The target was a YgaB-like protein from Bacillales, possibly a single domain of it: MAVFEELVGRQMKIMDKLLALQSDIERCQEFEKTLTALGEMEELEALQKEIACKKRELDEIQELFQKQTKQVIMTFQKLEEPSSL

The starting binder was a 124-residue nanobody: QVQLQESGGGLVQAGESLRLSCAASGGTSSIRTSGWFRQAPGKEREFVASIIWSDGRTYAMDFVKGRFTISRDNSKNTLYLQMNSLKPEDTAVYYCAAQNLSVILRKAKFYQYWGQGTQVTVSS

The predicted pose of the binder on its target:
């Protein structure tokens, strides 16, 4: 029980990080349009590099989320198995 | 509403050090990057340094690199600028600024939140 509850708690924290990073990328992509319209080329280049960095981080967090989802499922399945005496 | 309050300015002699502080309060959860600008009389406000809150990455302009260090205390929502080896040309009003993107932007027009400024005067 404590191990399963701990895994669920970790999963919720990873989901929060994933959603926050996705929201951050979306804000940056929207600002990219503003910098493009203003012709601010140095700032645009810096922003594009940052967006690429954030997208790589998002991929890593998505992989972690999938791996931890498997752990939660496996731990839940063990809780459903009959106990041996 | 986000509020920024600078402190630590003053009069010093060339070669001395000062540490500026900027306390952030209000809706600080919207802040992603904060930094320092300065404005000398008759000049445009100029970028000095910024720090990204999520990972601590910093950038400082070449004219202060090696002399000024930007840092942040997450537990107090406080931004610092350690200014060493001060020169008379560092004389300016220093402004704390913050923005809602996790990226180093160097133009003042892209920062949404500003402090009132603190005067730094460096005499020879």
């Amino acid at each position: 029980m404590a191990v399963f509850e701990e895994l669920v708690g970790r999963q919720m924290k990873i989901m929060d990080k994933l959603l926050a990073l996705q929201s951050d990328i979306e804000r940056c992509q929207e600002f990219e349009k503003t910098l493009t319209a203003l012709g601010e080329m140095e700032e645009l280049e810096a922003l594009q590099k940052e967006i690429a960095c954030k997208k790589r981080e998002l991929d890593e967090i998505q992989e972690l989320f999938q791996k931890q989802t498997k752990q939660v499922i496996m731990t839940f399945q063990k809780l459903e198995e009959p106990s041996s005496l | 509403q986000v509020q920024l309050q600078e402190s630590g300015g003053g009069l010093v002699q060339a070669g001395e050090s000062l540490r500026l502080s900027c306390a952030a309060s209000g809706g600080t959860s919207s802040i992603r990057t904060s930094g320092w600008f300065r404005q000398a009389p008759g000049k445009e406000r100029e970028f000095v340094a910024s720090i990204i809150w999520s990972d601590g990455r910093t950038y400082a302009m070449d004219f202060v690199k090696g002399r000024f260090t930007i840092s942040r205390d997450n537990s107090k929502n406080t931004l610092y600028l350690q200014m060493n080896s001060l020169k008379p040309e560092d004389t300016a009003v220093y402004y704390c600024a913050a923005q809602n993107l996790s990226v180093i932007l160097r133009k003042a027009k892209f920062y949404q939140y500003w402090g009132q400024g603190t005067q730094v005067t460096v005499s020879s």

Numbering runs sequentially along each chain, not by an antibody scheme. All structures and binding effects here were computed, and would need confirming by experiment.

The site was largely helical, with a hydrophobic patch (target F31, L35 and L47) bordered by charged residues. The binder's CDR3 loop covered the patch with L101, V103, L105 and F110. Around it, binder K107 and K109 formed salt bridges with target E40, R57 in CDR2 paired with target E50, and R32 in CDR1 lay near the like-charged target R27.

The first variant combined N100->S and L105->N in CDR3. N100 had only grazed target R27, while L105 rested against target F31 and E43. Predicted binding got worse, and the binder could not be placed reliably. A small polar amide was probably a poor substitute for leucine beside an aromatic ring, though the two mutations were not separated.

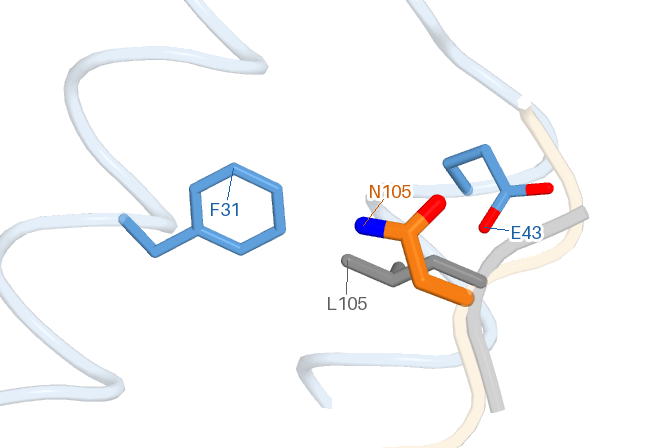
L105->N beside target F31 and E43, with the old side chain gray, the new one orange and target residues blue. Dashes in these pictures mark polar contacts in a single prediction; some don't hold up in repeat predictions, and the text doesn't count them.

Next came R32->T, R57->T and L105->F, replacing the arginine near target R27, the arginine paired with target E50 and the same leucine. The model suggested looser binding than for the starting design, and gave no dependable pose. The lost salt bridge or the bulkier ring could each have contributed.

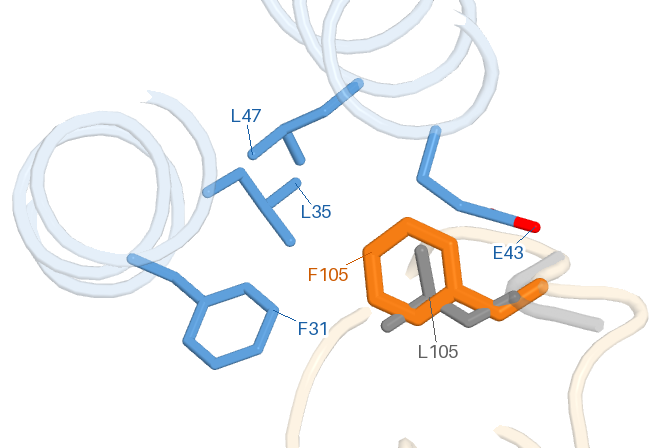
L105->F with target F31, L35, E43 and L47.

The binder was then altered by L101->V, shortening a side chain that lay against target R27 and F31. Its predicted grip stayed about as it was, so the mutation was not kept. Valine touched target C28 and F31, and binder R32 gained a salt bridge to target D24. A smaller residue apparently sufficed to cover F31.

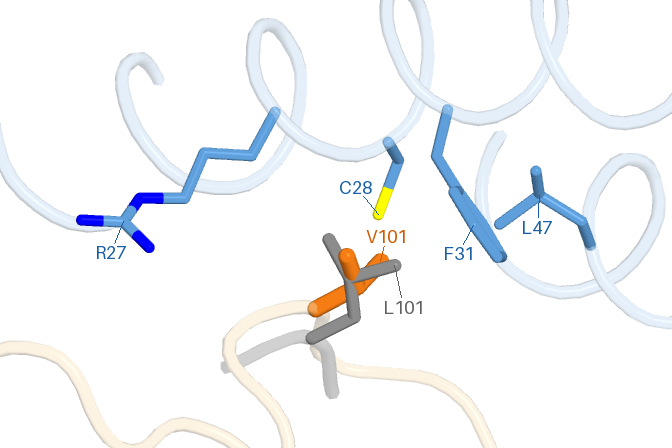
L101->V with target R27, C28, F31 and L47.

Another variant paired R32->H, near target R27, with L105->R, over target F31 and E43. With these introduced, binding was expected to weaken. No trustworthy complex emerged. Arginine might seem a good partner for E43, but burying its charge against the hydrophobic patch may have cost more than it offered.

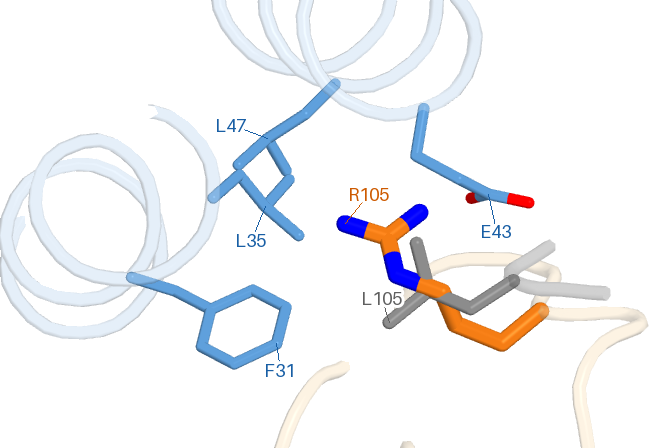
L105->R with target F31, L35, E43 and L47.

S102->D replaced a CDR3 serine that hydrogen-bonded to target D24 and shared a backbone hydrogen bond with target K54. It was predicted to leave binding essentially unchanged. The aspartate formed a salt bridge with K54 but sat near the negative D24, so attraction and repulsion may have cancelled.

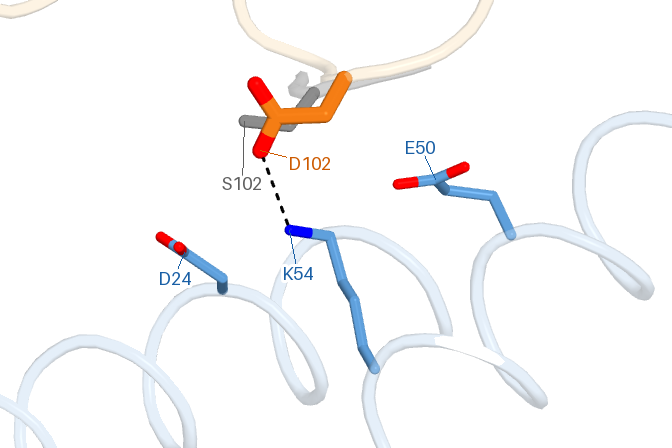
S102->D with target D24, E50 and K54.

L105->Y changed only the leucine lying on target F31 and E43. Predicted affinity fell, and the binder's position became uncertain. Here the loss belonged to position 105 alone, suggesting that a large ring with a polar tip did not suit the space leucine filled.

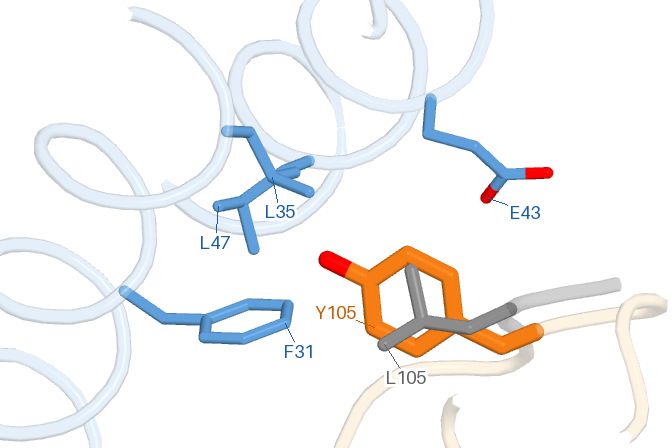
L105->Y with target F31, L35, E43 and L47.

S102->H again replaced the serine between target D24 and K54. Computed binding stayed roughly where it was. Histidine leaned on K54 without the serine's hydrogen bonds, which implied that those bonds were replaceable.

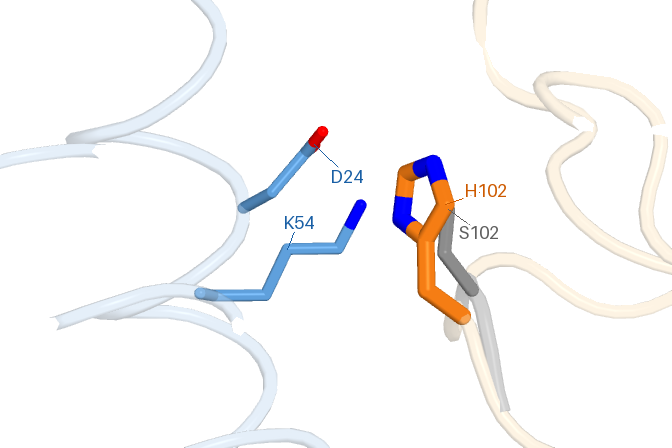
S102->H with target D24 and K54.

K109->D reversed the charge of a CDR3 lysine paired with target E40. The modeled complex suggested looser binding than for the starting design, still the current lead. The aspartate found no lasting partner, and binder V103 and L105 lost their packing against target L47 and E43, respectively. Placing a negative charge near an acidic stretch was a likely cause.

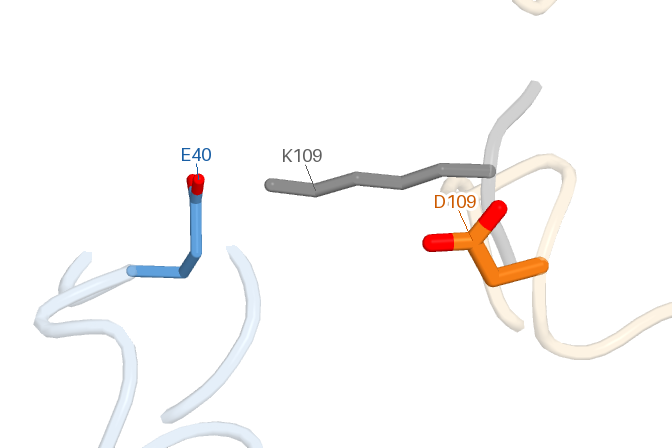
K109->D with target E40.

The binder was next altered by Q99->L, K107->N and K109->L, all in CDR3. Q99 had made no consistent contact, while both lysines paired with target E40. The predicted grip tightened, and this variant became the current lead.

L99 and L109 brushed target F31 and L38, respectively, and N107 kept the backbone hydrogen bond to target E43. Binder R32 gained a salt bridge to target D24. The E40 salt bridges thus proved dispensable in this combination, perhaps because exposed ion pairs gain little over their contact with water. No single mutation could take the credit.

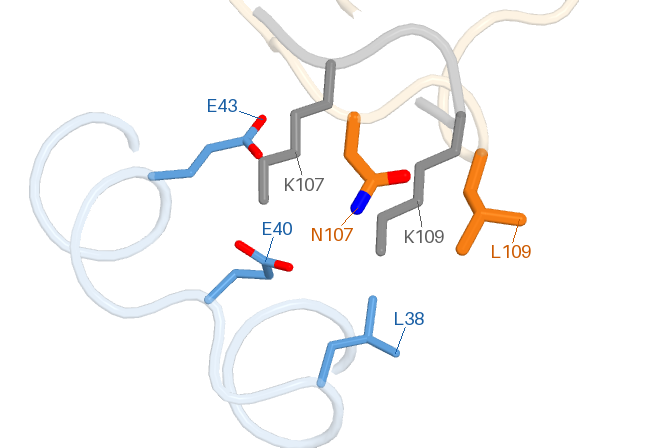
K107->N and K109->L with target L38, E40 and E43.

In that lead, L101->T replaced a leucine touching target D24, R27, C28 and F31. With threonine introduced, binding was expected to improve, and the mutation was carried forward. T101 retained all but C28, while binder V103 settled onto target C28 and F31 and binder L99 pressed against F31. A compact, partly polar residue probably suited this border between charged and hydrophobic surface, leaving room for its neighbors.

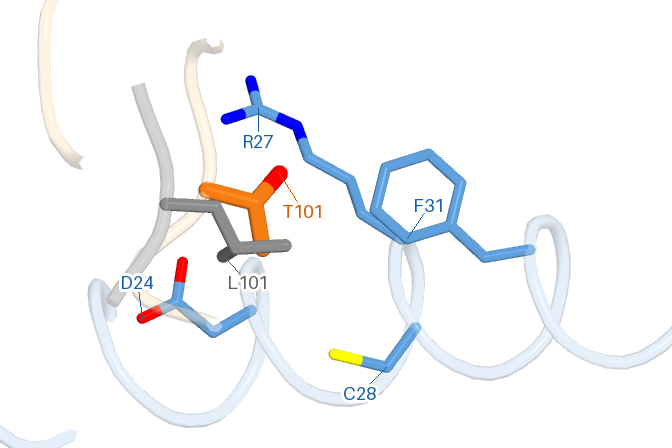
L101->T with target D24, R27, C28 and F31.

V103->A and L105->I came together, where V103 had covered target C28 and F31, and L105 target F31 and L47. The pair was predicted to weaken binding. Alanine touched target E50 instead, and isoleucine kept F31 but not L47. Thinner coverage of the hydrophobic patch was the likely cost.

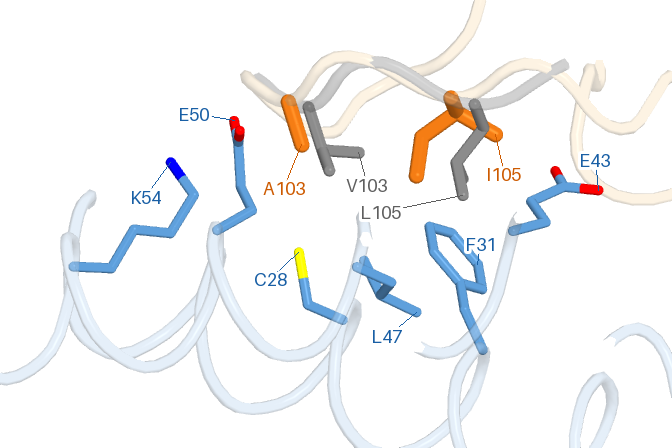
V103->A and L105->I with target C28, F31, L47 and E50.

V103->A was then paired with L105->F, changing the same two patch-covering residues. Predicted affinity dropped sharply against the current lead. Phenylalanine still reached target F31 and L47, but binder I104 lost its backbone hydrogen bond to target E50. Since only position 105 differed from the preceding variant, the ring appeared more disruptive than isoleucine, possibly by displacing the loop.

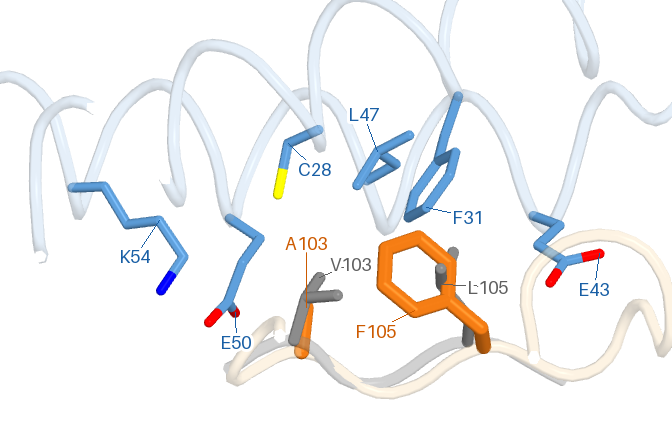
L105->F and V103->A with target C28, F31, L47 and E50.

The next variant carried T101->V, S102->T and L105->F. T101 had touched target D24, R27 and F31, S102 shared a backbone bond with target K54, and L105 lay on target F31 and L47. Computed binding got much worse. The new residues kept most of those contacts, but binder L99 and V103 came off F31, and the I104 backbone bond was lost again. That recurring loss cast suspicion on phenylalanine without clearing the other mutations.

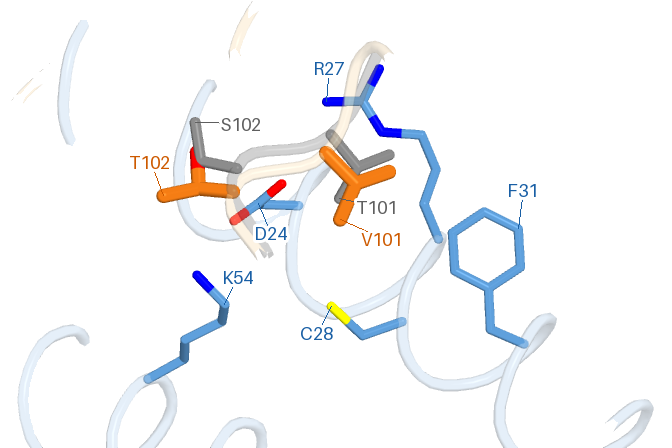
T101->V and S102->T with target D24, R27, F31 and K54.

R32->Y, V103->F and R106->H followed. R32 had formed a salt bridge with target D24, R106 in CDR3 had formed one with target E42, and V103 sat on target C28 and F31. The model suggested far looser binding than for the current lead, with no reliable pose to inspect. Removing the salt bridges and crowding the patch were both plausible causes.

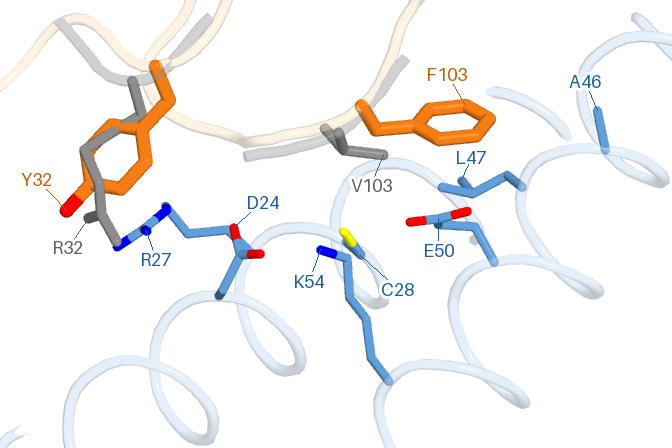
V103->F and R32->Y with target D24, R27, C28, L47 and E50.

The binder was then altered by L99->F, at a leucine against target F31, and S102->P, at the serine bonded to target K54. Its predicted grip tightened, making this the current lead. F99 stayed on F31, P102 kept the K54 backbone bond while resting against target D24, and binder T101 gained a hydrogen bond to target R27. Contact between aromatic rings or a loop stiffened by proline may have helped, but neither mutation was tested alone.

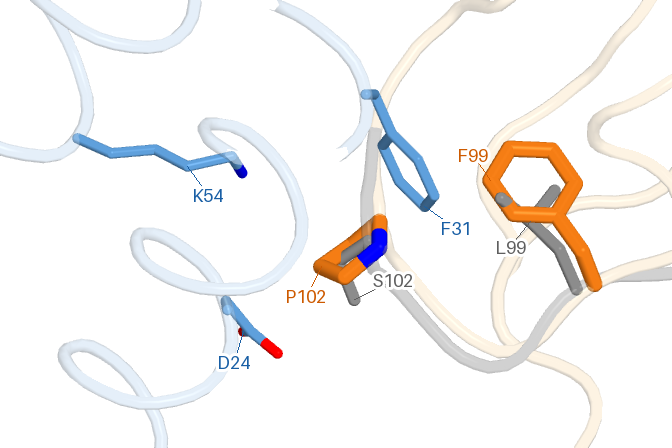
S102->P and L99->F with target D24, F31 and K54.

N100->W replaced an asparagine that only skimmed target R27. With tryptophan introduced, binding was expected to weaken greatly. W100 lay against target R27 and E30 and formed a backbone hydrogen bond with R27, but the binder shifted. F99 left target F31, and T101 and P102 lost their bonds to target R27 and K54. The large ring seemingly won its contacts at its neighbors' expense.

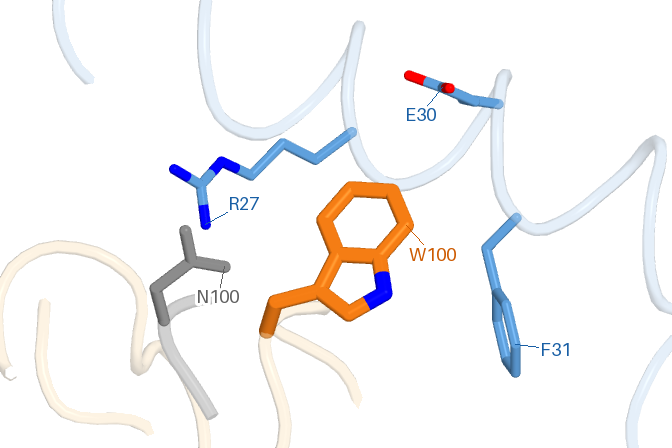
N100->W with target R27, E30 and F31.

The best design overall carried Q99->F, L101->T, S102->P, K107->N and K109->L. It had a confidently modeled interface and was predicted to bind far better than the start.

Its sequence was: QVQLQESGGGLVQAGESLRLSCAASGGTSSIRTSGWFRQAPGKEREFVASIIWSDGRTYAMDFVKGRFTISRDNSKNTLYLQMNSLKPEDTAVYYCAAFNTPVILRNALFYQYWGQGTQVTVSS

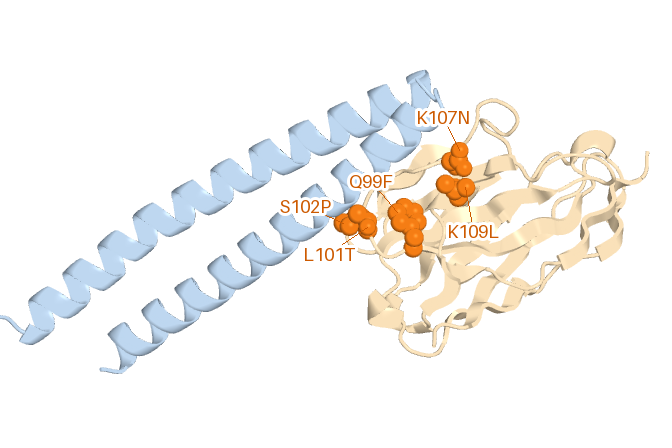
The whole final complex, with the target pale blue, the binder pale orange and side chains that differ from the start as orange spheres.

The predictions favored a CDR3 that surrounded target F31 with closely fitted side chains: phenylalanine at binder position 99, a compact threonine at 101, valine at 103 and leucine at 105, alongside the untested F110. Position 102 tolerated several residues, with proline in the best design, and neutral residues served at 107 and 109. Around this core, binder R32, R57 and R106 paired with target D24, E50 and E42, although their individual contributions were never isolated.

The predictions argued against a negative charge at 109, a bulky ring at 100 and replacing L105, since every variant that changed this leucine fared worse. Shrinking or enlarging V103 also looked unfavorable, though only in combination with other mutations. Overall, they favored side chains that left their neighbors seated on the hydrophobic patch.